Nanobody substitutions against a Nitratidesulfovibrio protein

The target was the dinitrogenase iron-molybdenum cofactor biosynthesis protein from Nitratidesulfovibrio.

Target sequence: MNAHVCLACIEDRLATLLETAAELRCVRMIGGVPAERTVLPVPDGGPAPLIDVLSRHGVSLLVCGGIRPCWRSTVEMAGIAVLPWLSGSEADVLSALVRGRPDALAMPGCRPLSGRGGGPRRGGPCNTTDAGCLRRRRRNAGE

Starting nanobody, numbered sequentially: QVQLVESGGGLVQPGRSLRLSCAASGYTGFISRMAWYRQAPGKQRELVASISYLGGPDYADSVKGRFTISRDNGKNTVYLQMNSLKPEDTAVYYCNVNDEDYWGQGTQVTVSS

Backbone model:
Amino acid sequence: MNAHVCLACIEDRLATLLETAAELRCVRMIGGVPAERTVLPVPDGGPAPLIDVLSRHGVSLLVCGGIRPCWRSTVEMAGIAVLPWLSGSEADVLSALVRGRPDALAMPGCRPLSGRGGGPRRGGPCNTTDAGCLRRRRRNAGE
Amino acid sequence: QVQLVESGGGLVQPGRSLRLSCAASGYTGFISRMAWYRQAPGKQRELVASISYLGGPDYADSVKGRFTISRDNGKNTVYLQMNSLKPEDTAVYYCNVNDEDYWGQGTQVTVSS
């Protein structure tokens, strides 16, 4: 099983929030083993420039910390899987993916595999409304 | 809403092969693991094989060497190649994602002379 996995990081760890990541650490995984690493800058300007960078580099999975639901949906619609609300080093993330247990790295109160983005308690870091990502409805209503 | 659609079952003679497939749709989230379970009449559902996003298949002892699990991450689809089928493999086969309690209708596999 081959995959290109991209981690949104500060230094050697996943950034707490996707938009605070300093670099994208992209790893080609061949048979569950890292084969190549490429470090890319995180582009400005929202999800479209990010998708462009990820797609150009053949990335199949984006791993990150916190992500707004509408960003997640937009990346997923472009054919890139998203695994959010994790914390840990690059090595921890890759190991957890090989073991099939990335939920072991979930931020407190988050359920990254459920797709709901929410943890057990209200107002947790992964319980974000899908408001304002594109702002089309607010824009048409005279924002 | 998650939909799991299993296919590829049938009636075959012992020693023959079948290939099952299952597509997962409507799942909102990352599918870390996909698996095949089976349930014979009067028995509990049992794990047959599982596979993670990066590979790493695992098999029940009764099917090792005969069955091969694989997945297509781009299509959220899991496959089960079943070779050297035995009457004991007769069951309804179900796929599963992330060990969650969502089940499709399954696909019947019957191995009989």

All structures and binding effects here were computed, and none should be taken as an experimental measurement.

The first step, Tyr53Phe in the binder's CDR2, left predicted affinity about the same. Tyr53 had hydrogen-bonded to target Ser60 and rested against Leu61. Phenylalanine lost that bond but kept Leu61 and reached Ala81, while binder Val2 and Tyr27 gained contacts along the target's Leu113 to Gly115 loop. The hydroxyl appeared dispensable, but the starting design was retained.

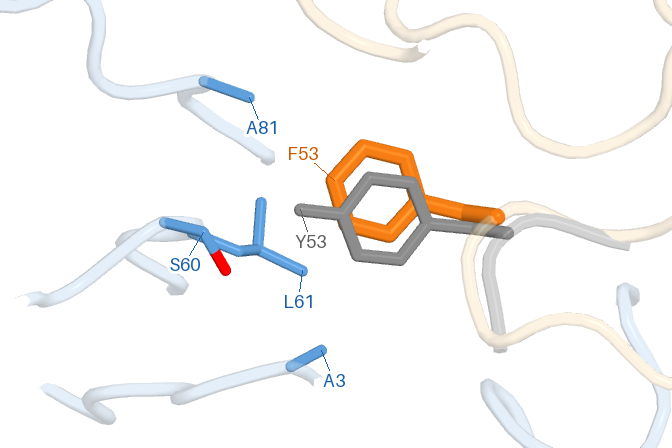
Tyr53Phe near target Ser60, Leu61 and Ala81, with the old side chain gray, the new one orange and target residues blue. Each close-up shows one of several predicted models, with close polar atoms joined by dashes; only those that persist from model to model count as bonds in the text.

Pairing Tyr53Leu with Glu100Tyr in CDR3 ranked far worse, and the pair was dropped. No reliable binding arrangement emerged. The substitutions removed the ring beside target Leu61 and replaced an acid that had grazed Leu113 with a bulky aromatic. Either could have been responsible.

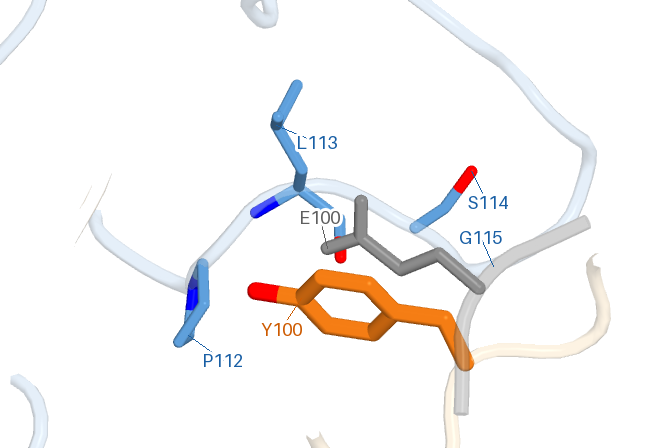
Glu100Tyr beside target Pro112, Leu113, Ser114 and Gly115.

Phe30Asp in CDR1 and Leu54Ile in CDR2 together were predicted to weaken binding greatly and were discarded. The binder could no longer be placed with confidence. Phe30 had nestled among target Leu61, Leu83, Leu97 and Leu113, and Leu54 against Met29, Leu97 and Val98. Burying a charge among leucines is usually costly, though isoleucine's different branching may also have hurt.

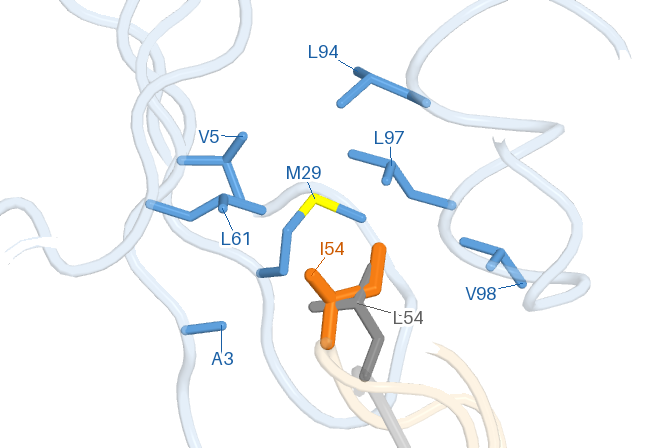
Leu54Ile among target residues including Met29, Leu97 and Val98.

With Thr28Asn in CDR1 and Asn98Arg in CDR3, predicted affinity was essentially unchanged, so neither was kept. The binder shifted, and position 28 traded light contact with target Ser114 to Arg116 for a hydrogen bond to the Glu76 backbone. Position 98 went from brushing Leu113 to brushing Gly115. Binder Glu100 gained contact with Ser114, but Tyr27, Phe30 and Ser32 all lost Leu113, so gains and losses may have cancelled.

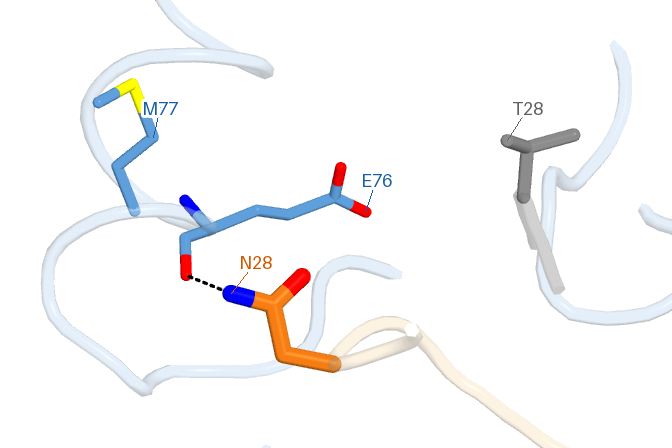
Thr28Asn near target Glu76 and Met77, with the old binder laid onto the new pose.

Predicted affinity fell sharply with Phe30Trp, which was rejected. The modelled complex became too uncertain to read contacts from. Tryptophan is also aromatic, so the likely explanation is that its larger ring did not fit among the target leucines that accommodated phenylalanine.

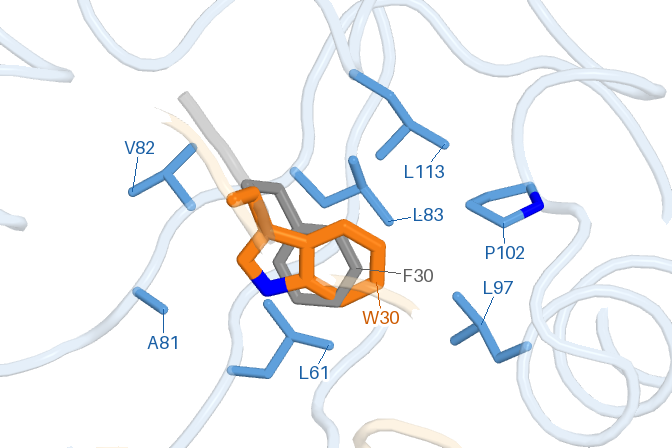
Phe30Trp with target residues including Leu61, Leu83, Leu97 and Leu113.

Asn98Asp ranked about level with the starting design, which stayed in place. The residue's faint contact moved from target Leu113 to Ser114 and Gly115. Binder Val2 and Tyr27 picked up Arg116, while Tyr27, Phe30 and Ser32 again let go of Leu113. This target loop seemed to allow several similarly favorable arrangements.

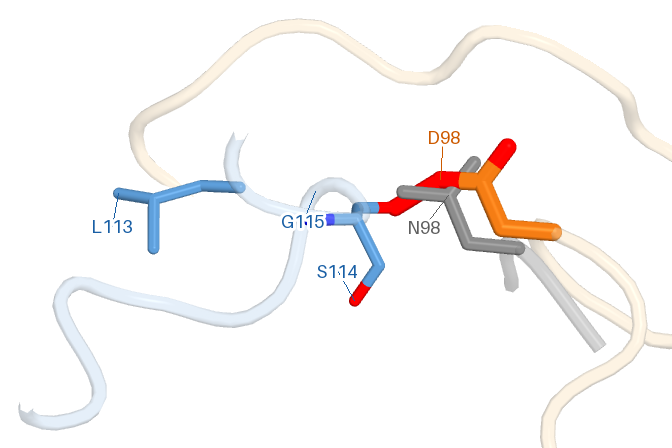
Asn98Asp beside target Leu113, Ser114 and Gly115.

Gly55Phe in CDR2 was predicted to weaken binding severely and was set aside. Glycine had only skimmed target Met1, and with phenylalanine there was no trustworthy placement of the binder. A large ring may have lacked room, or the loop may have needed a backbone shape that glycine adopts easily.

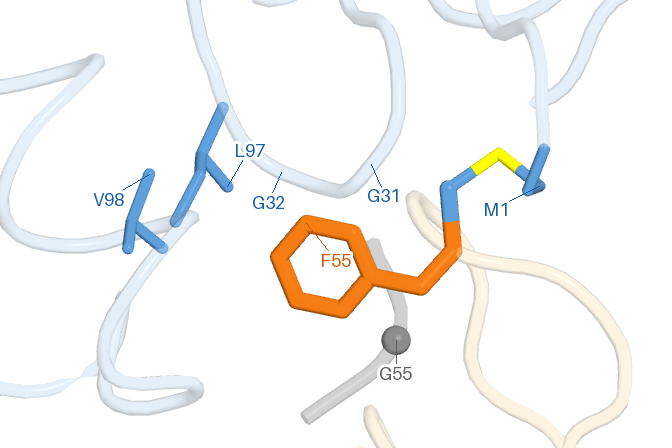
Gly55Phe near target Met1, Gly31, Gly32, Leu97 and Val98.

Leu54Phe ranked worse and was not carried forward. The ring kept target Met29 and Leu97 and reached Ala3 and Val5, but lost Val98. Binder Asn98 and Glu100 also gained hydrogen bonds to the backbone of target Leu113 and Gly115. The added contacts did not pay off, perhaps because leucine's shape suited this hydrophobic spot better.

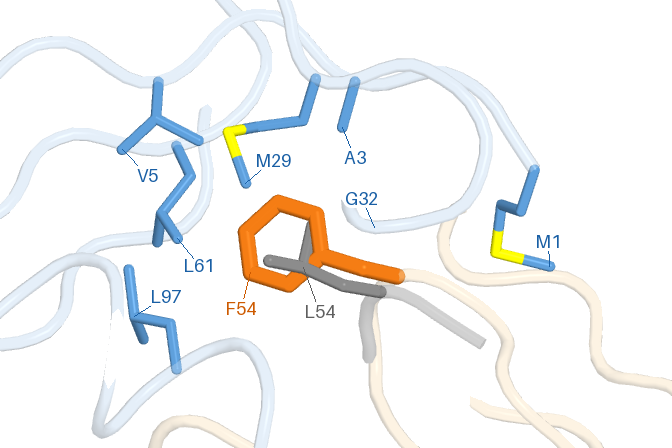
Leu54Phe with target residues including Ala3, Val5, Met29 and Leu97.

Predicted affinity rose with Arg33Leu in CDR1, and this became the best design so far. Arginine had lain against target Gly100, with its positive charge close to that of target Arg101. Leucine made only slight contact with Gly100, while binder Asn98 settled against Leu113. The benefit probably came from removing the charge repulsion.

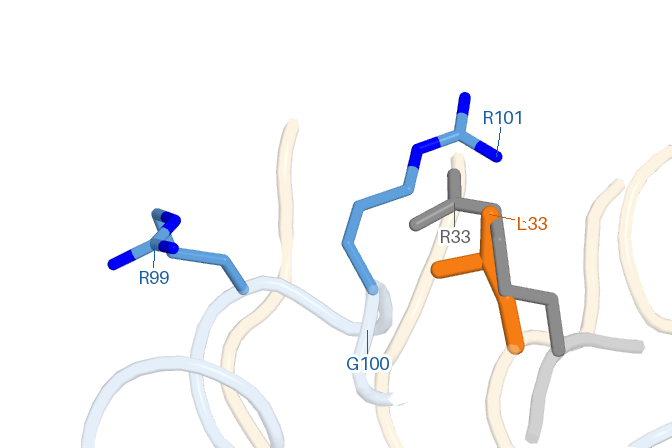
Arg33Leu beside target Arg99, Gly100 and Arg101.

On that background, Ser52Arg in CDR2 ranked worse, so serine stayed. It had hydrogen-bonded to the backbone of target Leu97 and Val98. Arginine kept only the Val98 bond and lay along Arg99 and Gly100, and the backbone hydrogen bond between binder Leu54 and target Gly32 disappeared. A small polar side chain seemed better able to seat the loop than a long cation near target arginines.

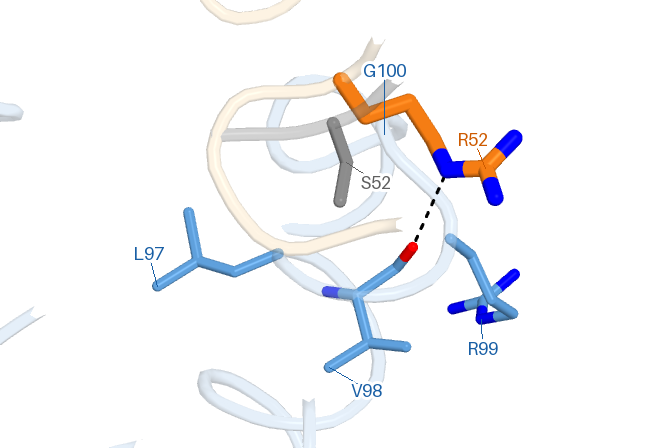
Ser52Arg near target Leu97, Val98, Arg99 and Gly100.

Ser32Ala in CDR1, combined with Tyr53Phe, was predicted to strengthen binding, and both joined Leu33 in the best design so far. Binder Ser32 had hydrogen-bonded to the target Gly100 backbone and touched Pro102 and Leu113, whereas alanine simply sat against Gly100 and Pro102. Phe53 kept Leu61 without the Ser60 bond. Binder Leu33 closed in on Gly100, and Ser52 on Val98. Tyr53Phe had been neutral earlier, which hints that alanine suited this largely nonpolar spot, but Ser32Ala was never tested alone.

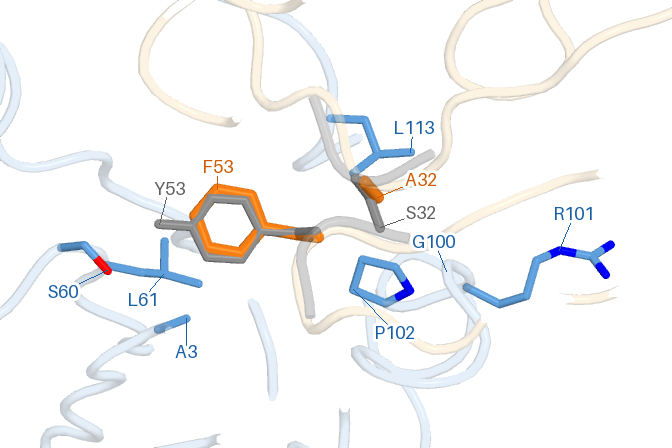
Ser32Ala and Tyr53Phe with target residues including Ser60, Leu61, Gly100 and Pro102.

Pro57Ile in CDR2 ranked better and was carried forward too. Neither residue made lasting contact with the target, so the contacts did not explain the gain. Replacing the rigid proline may have let the loop settle differently.

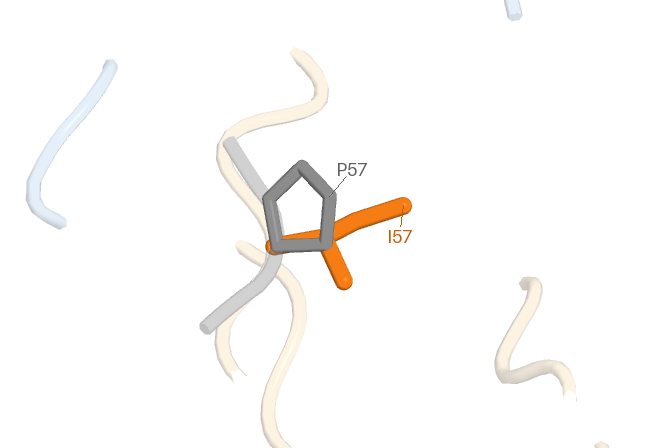
Pro57Ile, with no target residue close enough to be drawn.

Predicted affinity fell steeply when Tyr27Ser and Phe30Ser were made together in CDR1, and both were discarded. The binder adopted a different orientation. Position 27 lost its light touch on target Leu113, and position 30 went from engaging Leu61, Ala81, Leu83, Leu97 and Leu113 to merely grazing Gly79 and Ala81. Losing the Phe30 ring was the likelier cause, though the effects were not separated.

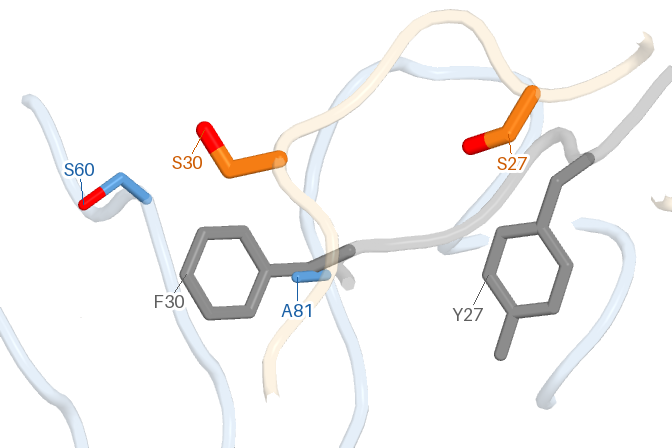
Tyr27Ser and Phe30Ser with target Ser60 and Ala81, the old binder laid onto the new pose.

Leu33Arg with Gly56Tyr in CDR2 ranked far worse, and neither was adopted. The restored arginine loosened contact with target Gly100, while tyrosine pressed against Val98, which glycine had only brushed. Binder Ser52 lost its bond to the Leu97 backbone and its packing against Val98, and Leu54 lost its backbone bond to target Gly32. Arginine had already looked unfavorable at 33, and the tyrosine may also have pushed CDR2 out of place.

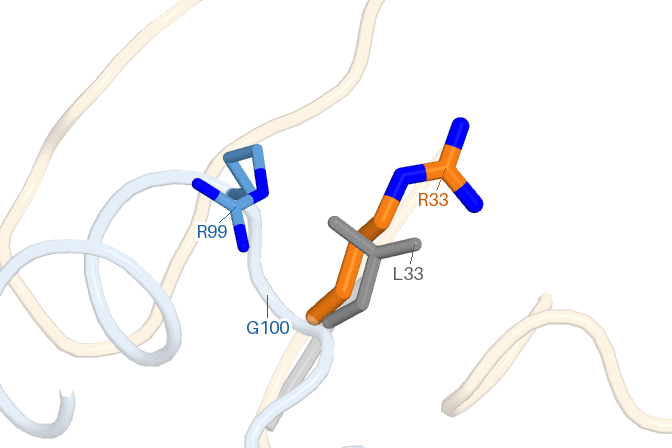
Leu33Arg beside target Arg99 and Gly100.

Ile51Val in CDR2 made no appreciable difference to predicted affinity, so isoleucine remained. Both side chains had only marginal contact with target Met1, which fits a position that contributed little directly.

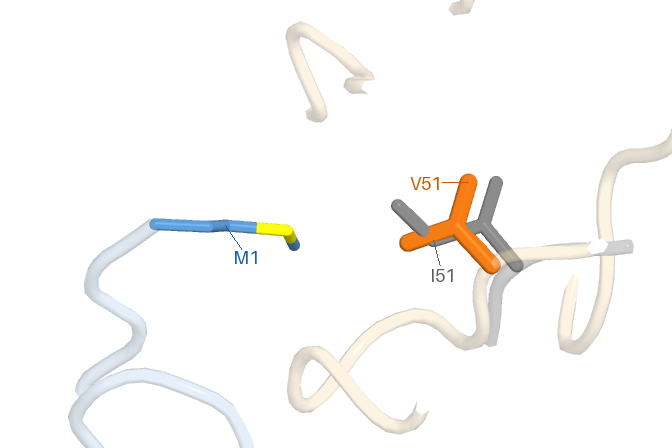
Ile51Val near target Met1.

The best design overall carried Ser32Ala, Arg33Leu, Tyr53Phe and Pro57Ile. It ranked far better than the start, with a confidently predicted interface.

Final sequence: QVQLVESGGGLVQPGRSLRLSCAASGYTGFIALMAWYRQAPGKQRELVASISFLGGIDYADSVKGRFTISRDNGKNTVYLQMNSLKPEDTAVYYCNVNDEDYWGQGTQVTVSS

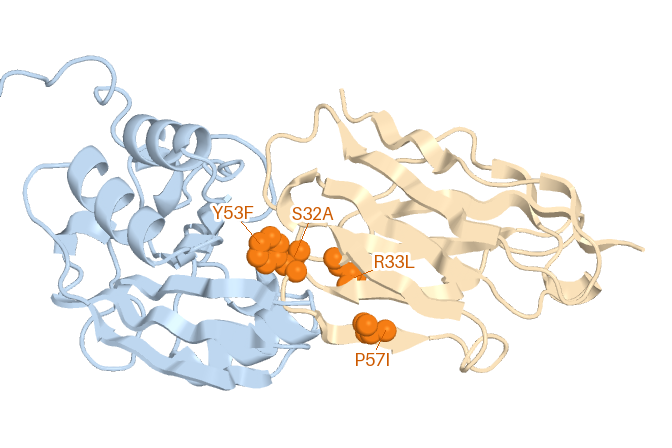
The final complex, with the target pale blue, the binder pale orange and the side chains that differ from the start as orange spheres.

For this target, the predictions favored a mostly hydrophobic interface with closely matched side chain sizes. Its main anchors were binder Phe30 against target Leu61, Ala81, Leu83, Leu97 and Leu113, and binder Leu54 against Met29, Leu97 and Val98. Small, polar Ser52 bonded to the backbone of target Leu97 and Val98, and the Leu54 backbone bonded to target Gly32. Around these, the preferred design had alanine at 32 against target Pro102 and Leu113, uncharged leucine at 33 against Gly100, and an aromatic ring at 53 against Leu61. Framework Arg71 touched target Met1, and isoleucine was favored over proline at 57 without direct contact.

The predictions argued against arginine at binder positions 33 and 52, near the target's own arginines, and against larger rings at 30 and 54 or a bulky replacement for Gly55. Polar residues at 30 and tyrosine at 56 also looked risky, although they were only tested alongside other substitutions.